The target is bacterial inosine-5'-monophosphate dehydrogenase.

Target sequence: MQVGDIMHTDVKTASPNDTFADVAKIMHRHGISSVVVLDGAKLRGIVTERDIVNLVAAGGDPHTVRVEHGMTRRDLVTVSPKTDIAEAAELMVARNIRHLPVADTRGRVVGIISIRDLTRWAAEELSGGHEMPDIARSHKALRAANELAKKRRRGA

Starting minibinder: DEERKKFLERFYRVLDSNDKRIQYIVFYYVLTMKSKELSKEEKKKFKLYLFLDLLEVVEDIEKNQ

Modelled complex:
């Protein structure tokens, strides 16, 4: 399973000179939680809903602050369409990032994938191939085993 | 099957949650599938357990909405 199999290809973009309010309008109009920032063809970063919330919480004015002045450099992390989903998930956790731009071999942004997309993928993967009568019984057994393991660790 | 589709519809409705339990389940699924120490049979078993945890989390989120 590769990033290209689940990524969003209709990537919405903004310029470095756009304000956070301009980006918020893009998010609202399209029902999306992140926008890729390009300077021409060059990837400059990504703006997320978290970034907008953080700006406002810090007392910034989203109508005047440009995204290039408030966005973080973590947006330089990309993956390829051929990257394994498990690798993308691991990278998001290791770097504490929730959105990854997907770039082709020429460095062009061709998609975006988020922790929400990975969560959807995991739910679809986990829900397949199960028999309903065994689910409830296994769930109870697993919880009991996990509680015993926690107690043993604490008592060691 | 029909039960899986019903679950996925419920899950999609609560997907907006930033509930840490869902992220934890995703993380353990990734670790399970990447493990070199787990057999194919053990991976299948842990996938079932992770799905059961996900079911419970979804139910709990629905009760709190």

All structures and binding changes here come from a computational model that evaluates predicted interfaces, and none is measured.

## Candidate 1: L8H

Predicted binding deteriorates after L8H. In the binder's first helix, L8 rests against target A123 and E124, whereas the histidine variant cannot be placed reliably. A polar ring may be a poor substitute for leucine here. The starting design remains the parent sequence, the one to beat.

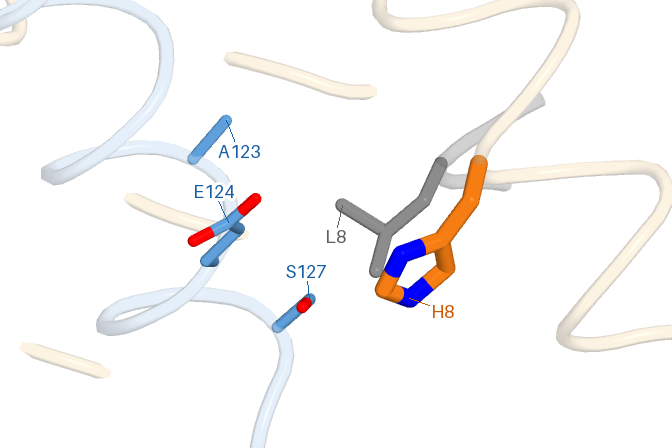
L8H overlaid on the earlier pose near target A123, E124 and S127, with the old side chain gray, the new one orange and target residues blue. Here and below, any dashes link polar atoms that lie close in one sampled model; the text counts only contacts that most of the models share.

## Candidate 2: I22L

Following I22L, the modelled complex shows improved binding. The contacts don't explain why: I22, in the second helix, leans on target T119, leucine only grazes it, and binder N18 loses its hydrogen bond to target R98. This becomes the parent sequence.

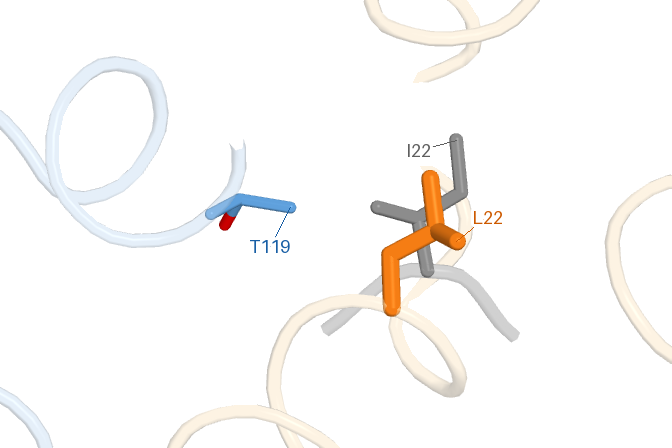
I22L beside target T119.

## Candidate 3: F51V + L52N

A quick look at F51V + L52N suggests far weaker predicted binding. In the third helix, F51 covers target L126, S127, H130 and M132, while L52 meets target H139. The variant has no dependable placement, perhaps because both mutations remove hydrophobic surface. Neither is kept.

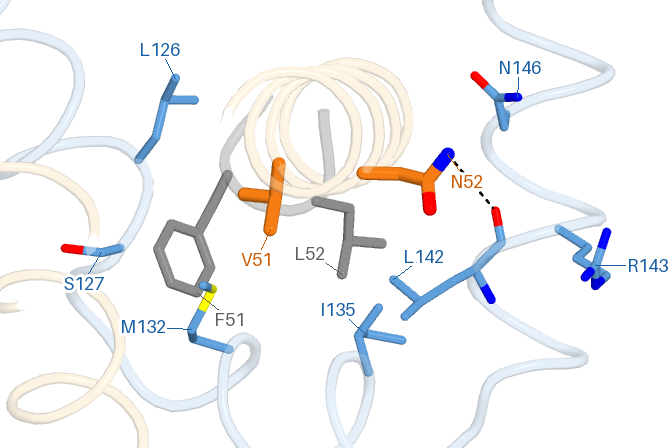
F51V + L52N with target L126, S127, M132, I135 and L142.

## Candidate 4: L31F + F51L

The thing to know about L31F + F51L is that it strengthens the predicted interaction. Binder position 31 has no consistent target contact before or after. Leucine at 51 retains target L126, S127 and M132 and trades H130 for I135. It may fit this largely hydrophobic patch better than a rigid ring, though the mutations share the credit. Both carry forward.

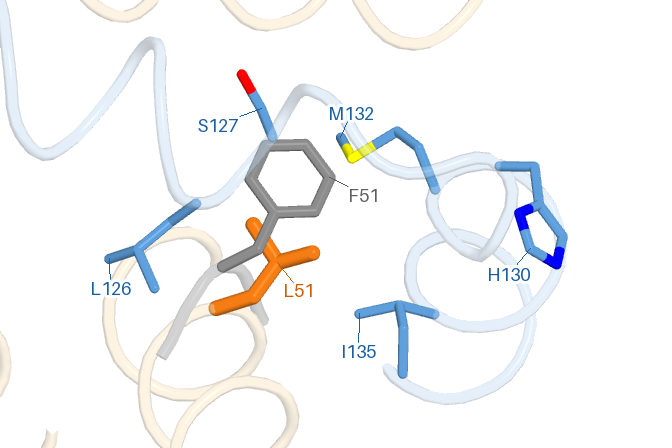
F51L among target L126, S127, H130, M132 and I135.

## Candidate 5: Y29H + L51F

Computed binding drops after Y29H + L51F. Histidine keeps tyrosine's contacts with target W121, A122, E125 and L126, but the restored phenylalanine misses target M132 and I135. That supports leucine at 51, although the smaller ring at 29 could also contribute. The parent sequence stays.

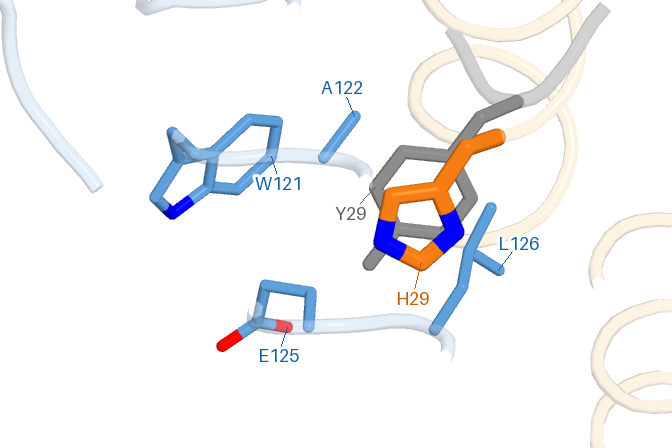
Y29H against target W121, A122, E125 and L126.

## Candidate 6: L15R + N18D

Following L15R + N18D, the complex shows severely impaired predicted binding. In this comparison, the parent's L15 touches target R116 and T119, and its loop residue N18 hydrogen-bonds to target R98. The variant's position is uncertain. Another positive charge near target R116 is a plausible problem, but N18D cannot be cleared. Both are dropped.

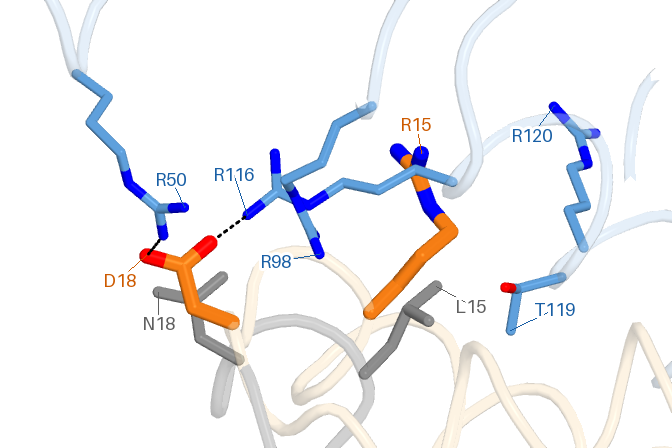
L15R + N18D near target R98, R116, T119 and R120.

## Candidate 7: V26A + K44E

At a glance, V26A + K44E seems to help predicted binding. Alanine keeps valine's contacts with target L118 and T119 but gives up A122. Nearby, binder F27 and F31 gain target A89, and binder V30 gains target I85, so a smaller side chain may let the second helix settle in.

K44E turns a glancing contact with target E131 into a pairing of like charges, which offers no obvious benefit. Both mutations join the parent sequence.

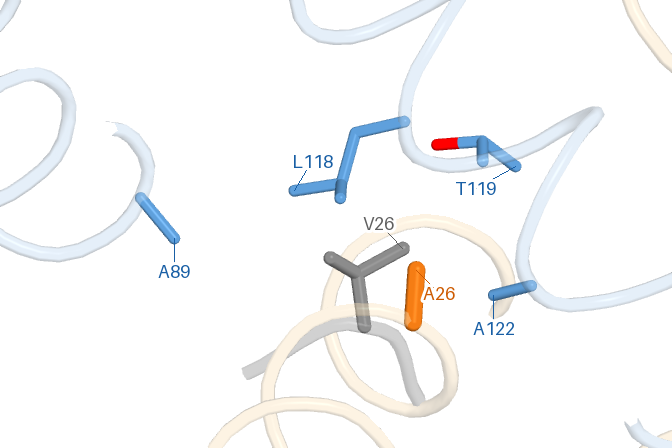
V26A with target A89, L118, T119 and A122.

## Candidate 8: V30I + K34A

What matters about V30I + K34A is that it strengthens the modelled interaction. Isoleucine keeps valine's contacts with target I85, A86, L118 and W121 and adds A89. Alanine at 34 gives up a salt bridge to target D84 and only brushes A86. Better filling of the hydrophobic patch may outweigh that loss, though neither mutation is tested alone. Both are kept.

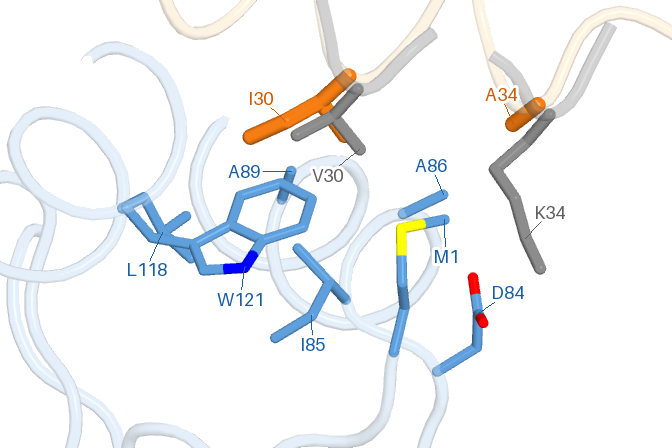
V30I + K34A near target D84, I85, A86, A89, L118 and W121.

## Candidate 9: L15V + L51V

Predicted binding declines after L15V + L51V. Binder position 15 retains target R116 but loses T119 and R120, while 51 retains target L126 and I135 but loses S127 and M132. Valine is hydrophobic too, but appears too short at one or both sites. The leucines stay.

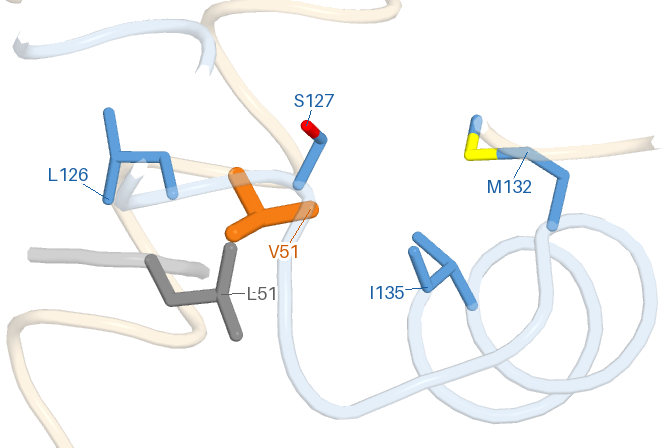
L51V with target L126, S127, M132 and I135.

## Candidate 10: R4L + A26G

With R4L + A26G, the modelled complex shows impaired binding. Leucine keeps target S127 and G128 and adds M132, but cannot make arginine's hydrogen bond to the target E124 backbone. Glycine only skims target T119, where alanine sat firmly, and may destabilize the helix. Either could explain the result, and neither is kept.

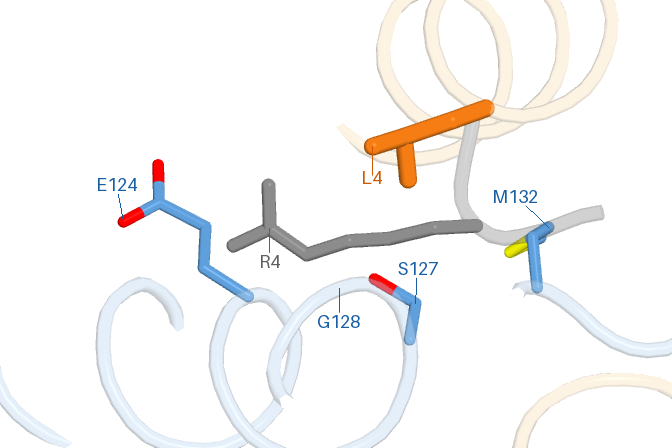
R4L near target E124, S127, G128 and M132.

## Candidate 11: D53K + L55M

On a quick pass, D53K + L55M seems neutral for predicted binding. Binder position 53 has no lasting target contact with either charge. Methionine, similarly hydrophobic, takes over leucine's contacts with target I135 and H139. The parent sequence is unchanged.

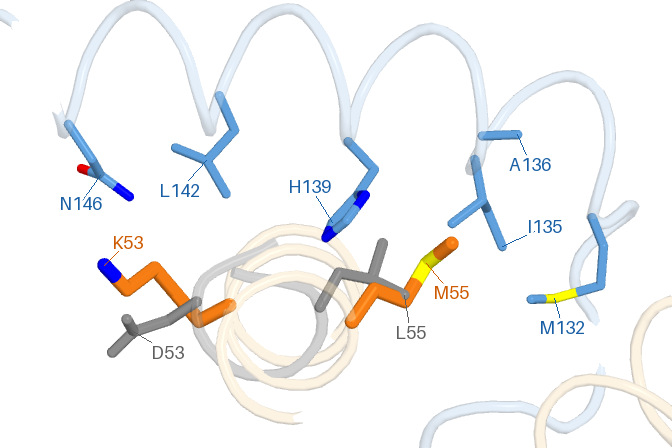
D53K + L55M with target M132, I135, A136 and H139.

## Candidate 12: L15D + L55M

The main point about L15D + L55M is that it greatly weakens the predicted interaction. Aspartate loses leucine's hold on target R116, T119 and R120, and the binder shifts. Methionine still meets target I135 and H139 and was tolerated in candidate 11, so L15D is the likelier cause. Even beside target arginines, position 15 seems to need hydrophobic bulk more than an opposite charge. The pair is discarded.

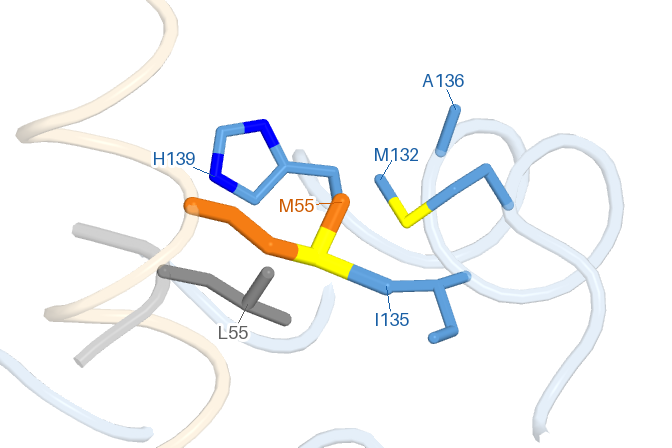
L55M beside target M132, I135, A136 and H139.

## Candidate 13: E2K + K5E

Computed binding remains comparable after E2K + K5E. Neither of these first-helix positions engages the target consistently before or after, which probably explains why swapping their charges matters little. The parent sequence stands.

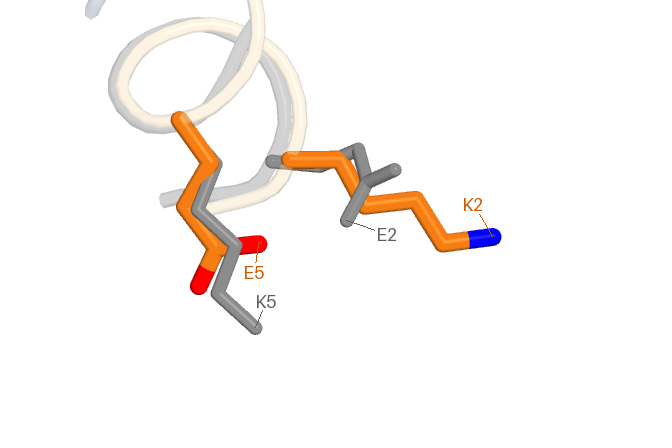
E2K + K5E, with no target residue close enough to draw.

## Candidate 14: F11Q + L50F

Following F11Q + L50F, predicted binding is badly impaired. F11 lies across target T119, R120 and A123, but glutamine leaves that patch and only grazes target M132 as the binder shifts. Position 50 touches target L126 with either side chain. Losing the aromatic anchor at 11 is the likelier explanation, though extra bulk at 50 may contribute. Neither carries forward.

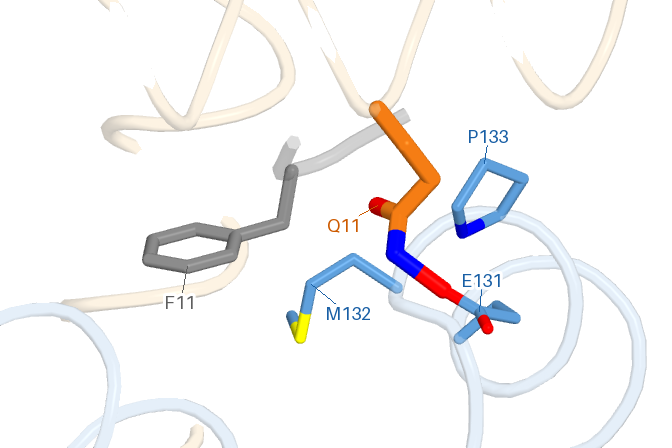
F11Q near target E131, M132 and P133, with the old binder overlaid on the new pose.

## Candidate 15: D16P + L55M

A first look at D16P + L55M shows little change in predicted binding. Proline gives up the salt bridge to target R116, while binder N18 gains a hydrogen bond to that arginine, possibly compensating. Methionine keeps target I135 and trades H139 for M132. The parent sequence stays.

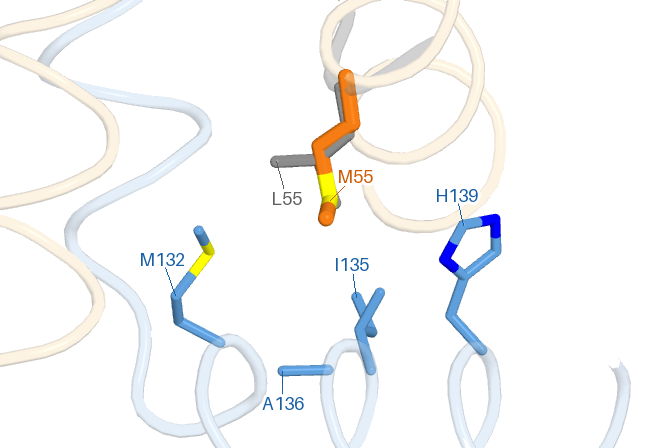
L55M near target M132, I135, A136 and H139.

## Candidate 16: Y24D + S35N

The takeaway on Y24D + S35N is that it leaves the modelled interaction about the same. Binder position 24, in the second helix, and 35, in a loop, make no stable target contact in either form, so there is presumably little to disturb. Neither mutation is adopted.

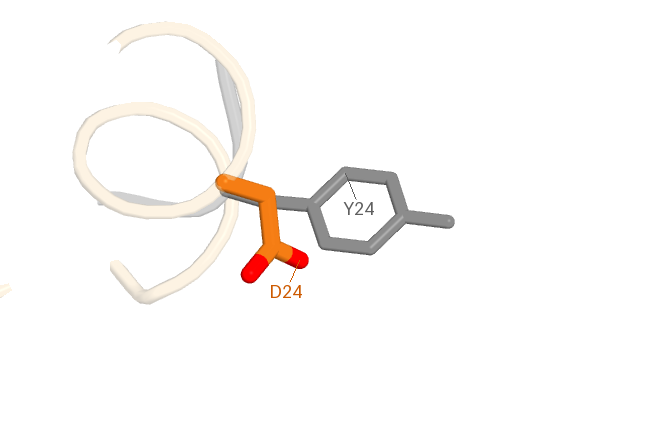
Y24D, with no target residue near enough to show.

## Candidate 17: Q23T + L55M

Predicted binding stays comparable after Q23T + L55M. Threonine preserves glutamine's contact with target I115. Methionine keeps target I135 and exchanges H139 for M132 and A136. Both positions seem to allow some variation, and the parent sequence holds.

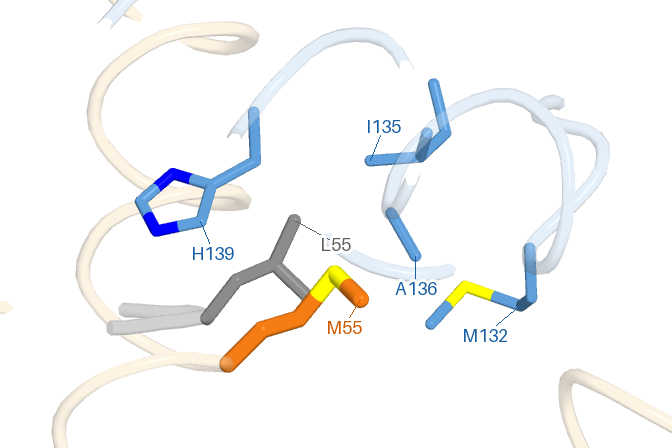
L55M among target M132, I135, A136 and H139.

## Candidate 18: Y29L + I30Y

Following Y29L + I30Y, the computed complex binds less well. Leucine at 29 loses target W121. Tyrosine at 30 gains a hydrogen bond to the target L118 backbone but loses A89 and W121, and binder F31 also loses target A89. The new bond apparently cannot make up for the lost hydrophobic contacts. Both mutations are dropped.

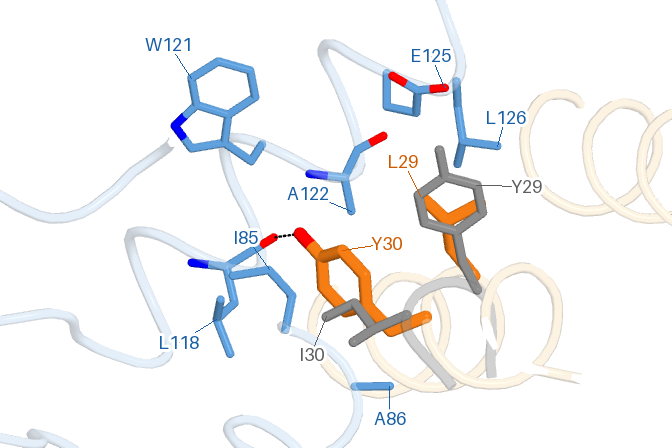
Y29L + I30Y with target I85, A86, L118, W121 and L126.

## Candidate 19: Y24D + D53K

In brief, Y24D + D53K seems neutral for predicted binding. Neither position holds a target contact before or after. Binder E56 loses its bonds to target H139 and R143, while binder E59 gains one to H139, suggesting that this polar edge can rearrange cheaply. The parent sequence is retained.

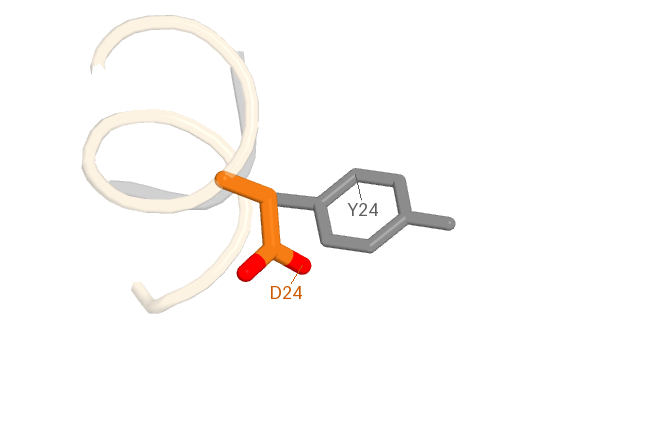
Y24D, with no target residue within drawing range.

## The resulting design

The best design is candidate 8, carrying I22L + V26A + I30-filling V30I + L31F + K34A + K44E + F51L. Its interface is confidently modelled, and its predicted binding is far better than the starting design's.

Final sequence: DEERKKFLERFYRVLDSNDKRLQYIAFYYIFTMASKELSKEEKEKFKLYLLLDLLEVVEDIEKNQ

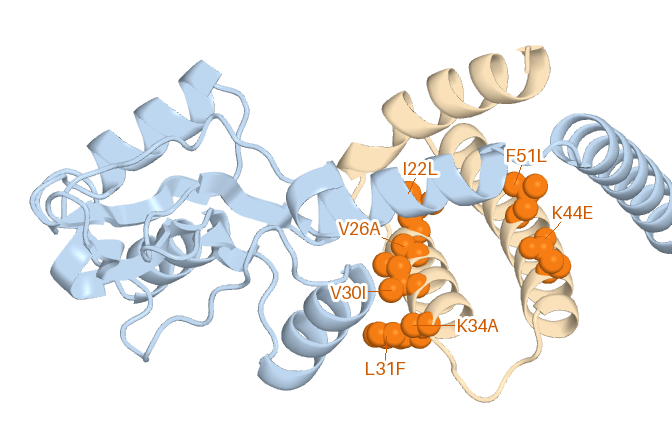
The final complex, with the target pale blue, the binder pale orange and side chains that differ from the start as orange spheres.

## What this target wants

The predictions favor well-fitted hydrophobic side chains on all three binder helices, though most of the evidence comes from paired mutations. On the first, they favor L8 against target E124, and F11 and L15 across the target stretch from R116 to A123. On the second, they favor leucine at 22, a small alanine at 26 against target T119, tyrosine at 29 beside target W121, and isoleucine at 30 in the patch around target I85, A89 and L118. On the third, they favor leucine at 51 spanning target L126, M132 and I135, with hydrophobic neighbors at 52 and 55.

Polar contacts look more negotiable. Binder R4's hydrogen bond to the target backbone may be worth keeping, but designs without the salt bridges from binder D16, K34 or E56 hold their own. Binder positions 2, 5, 24, 35 and 53 tolerate the changes tried.

The predictions argue against polar or charged replacements at binder positions 8, 11 and 15, valine at 15 or 51, glycine at 26, and bulky rings at 30 or 51.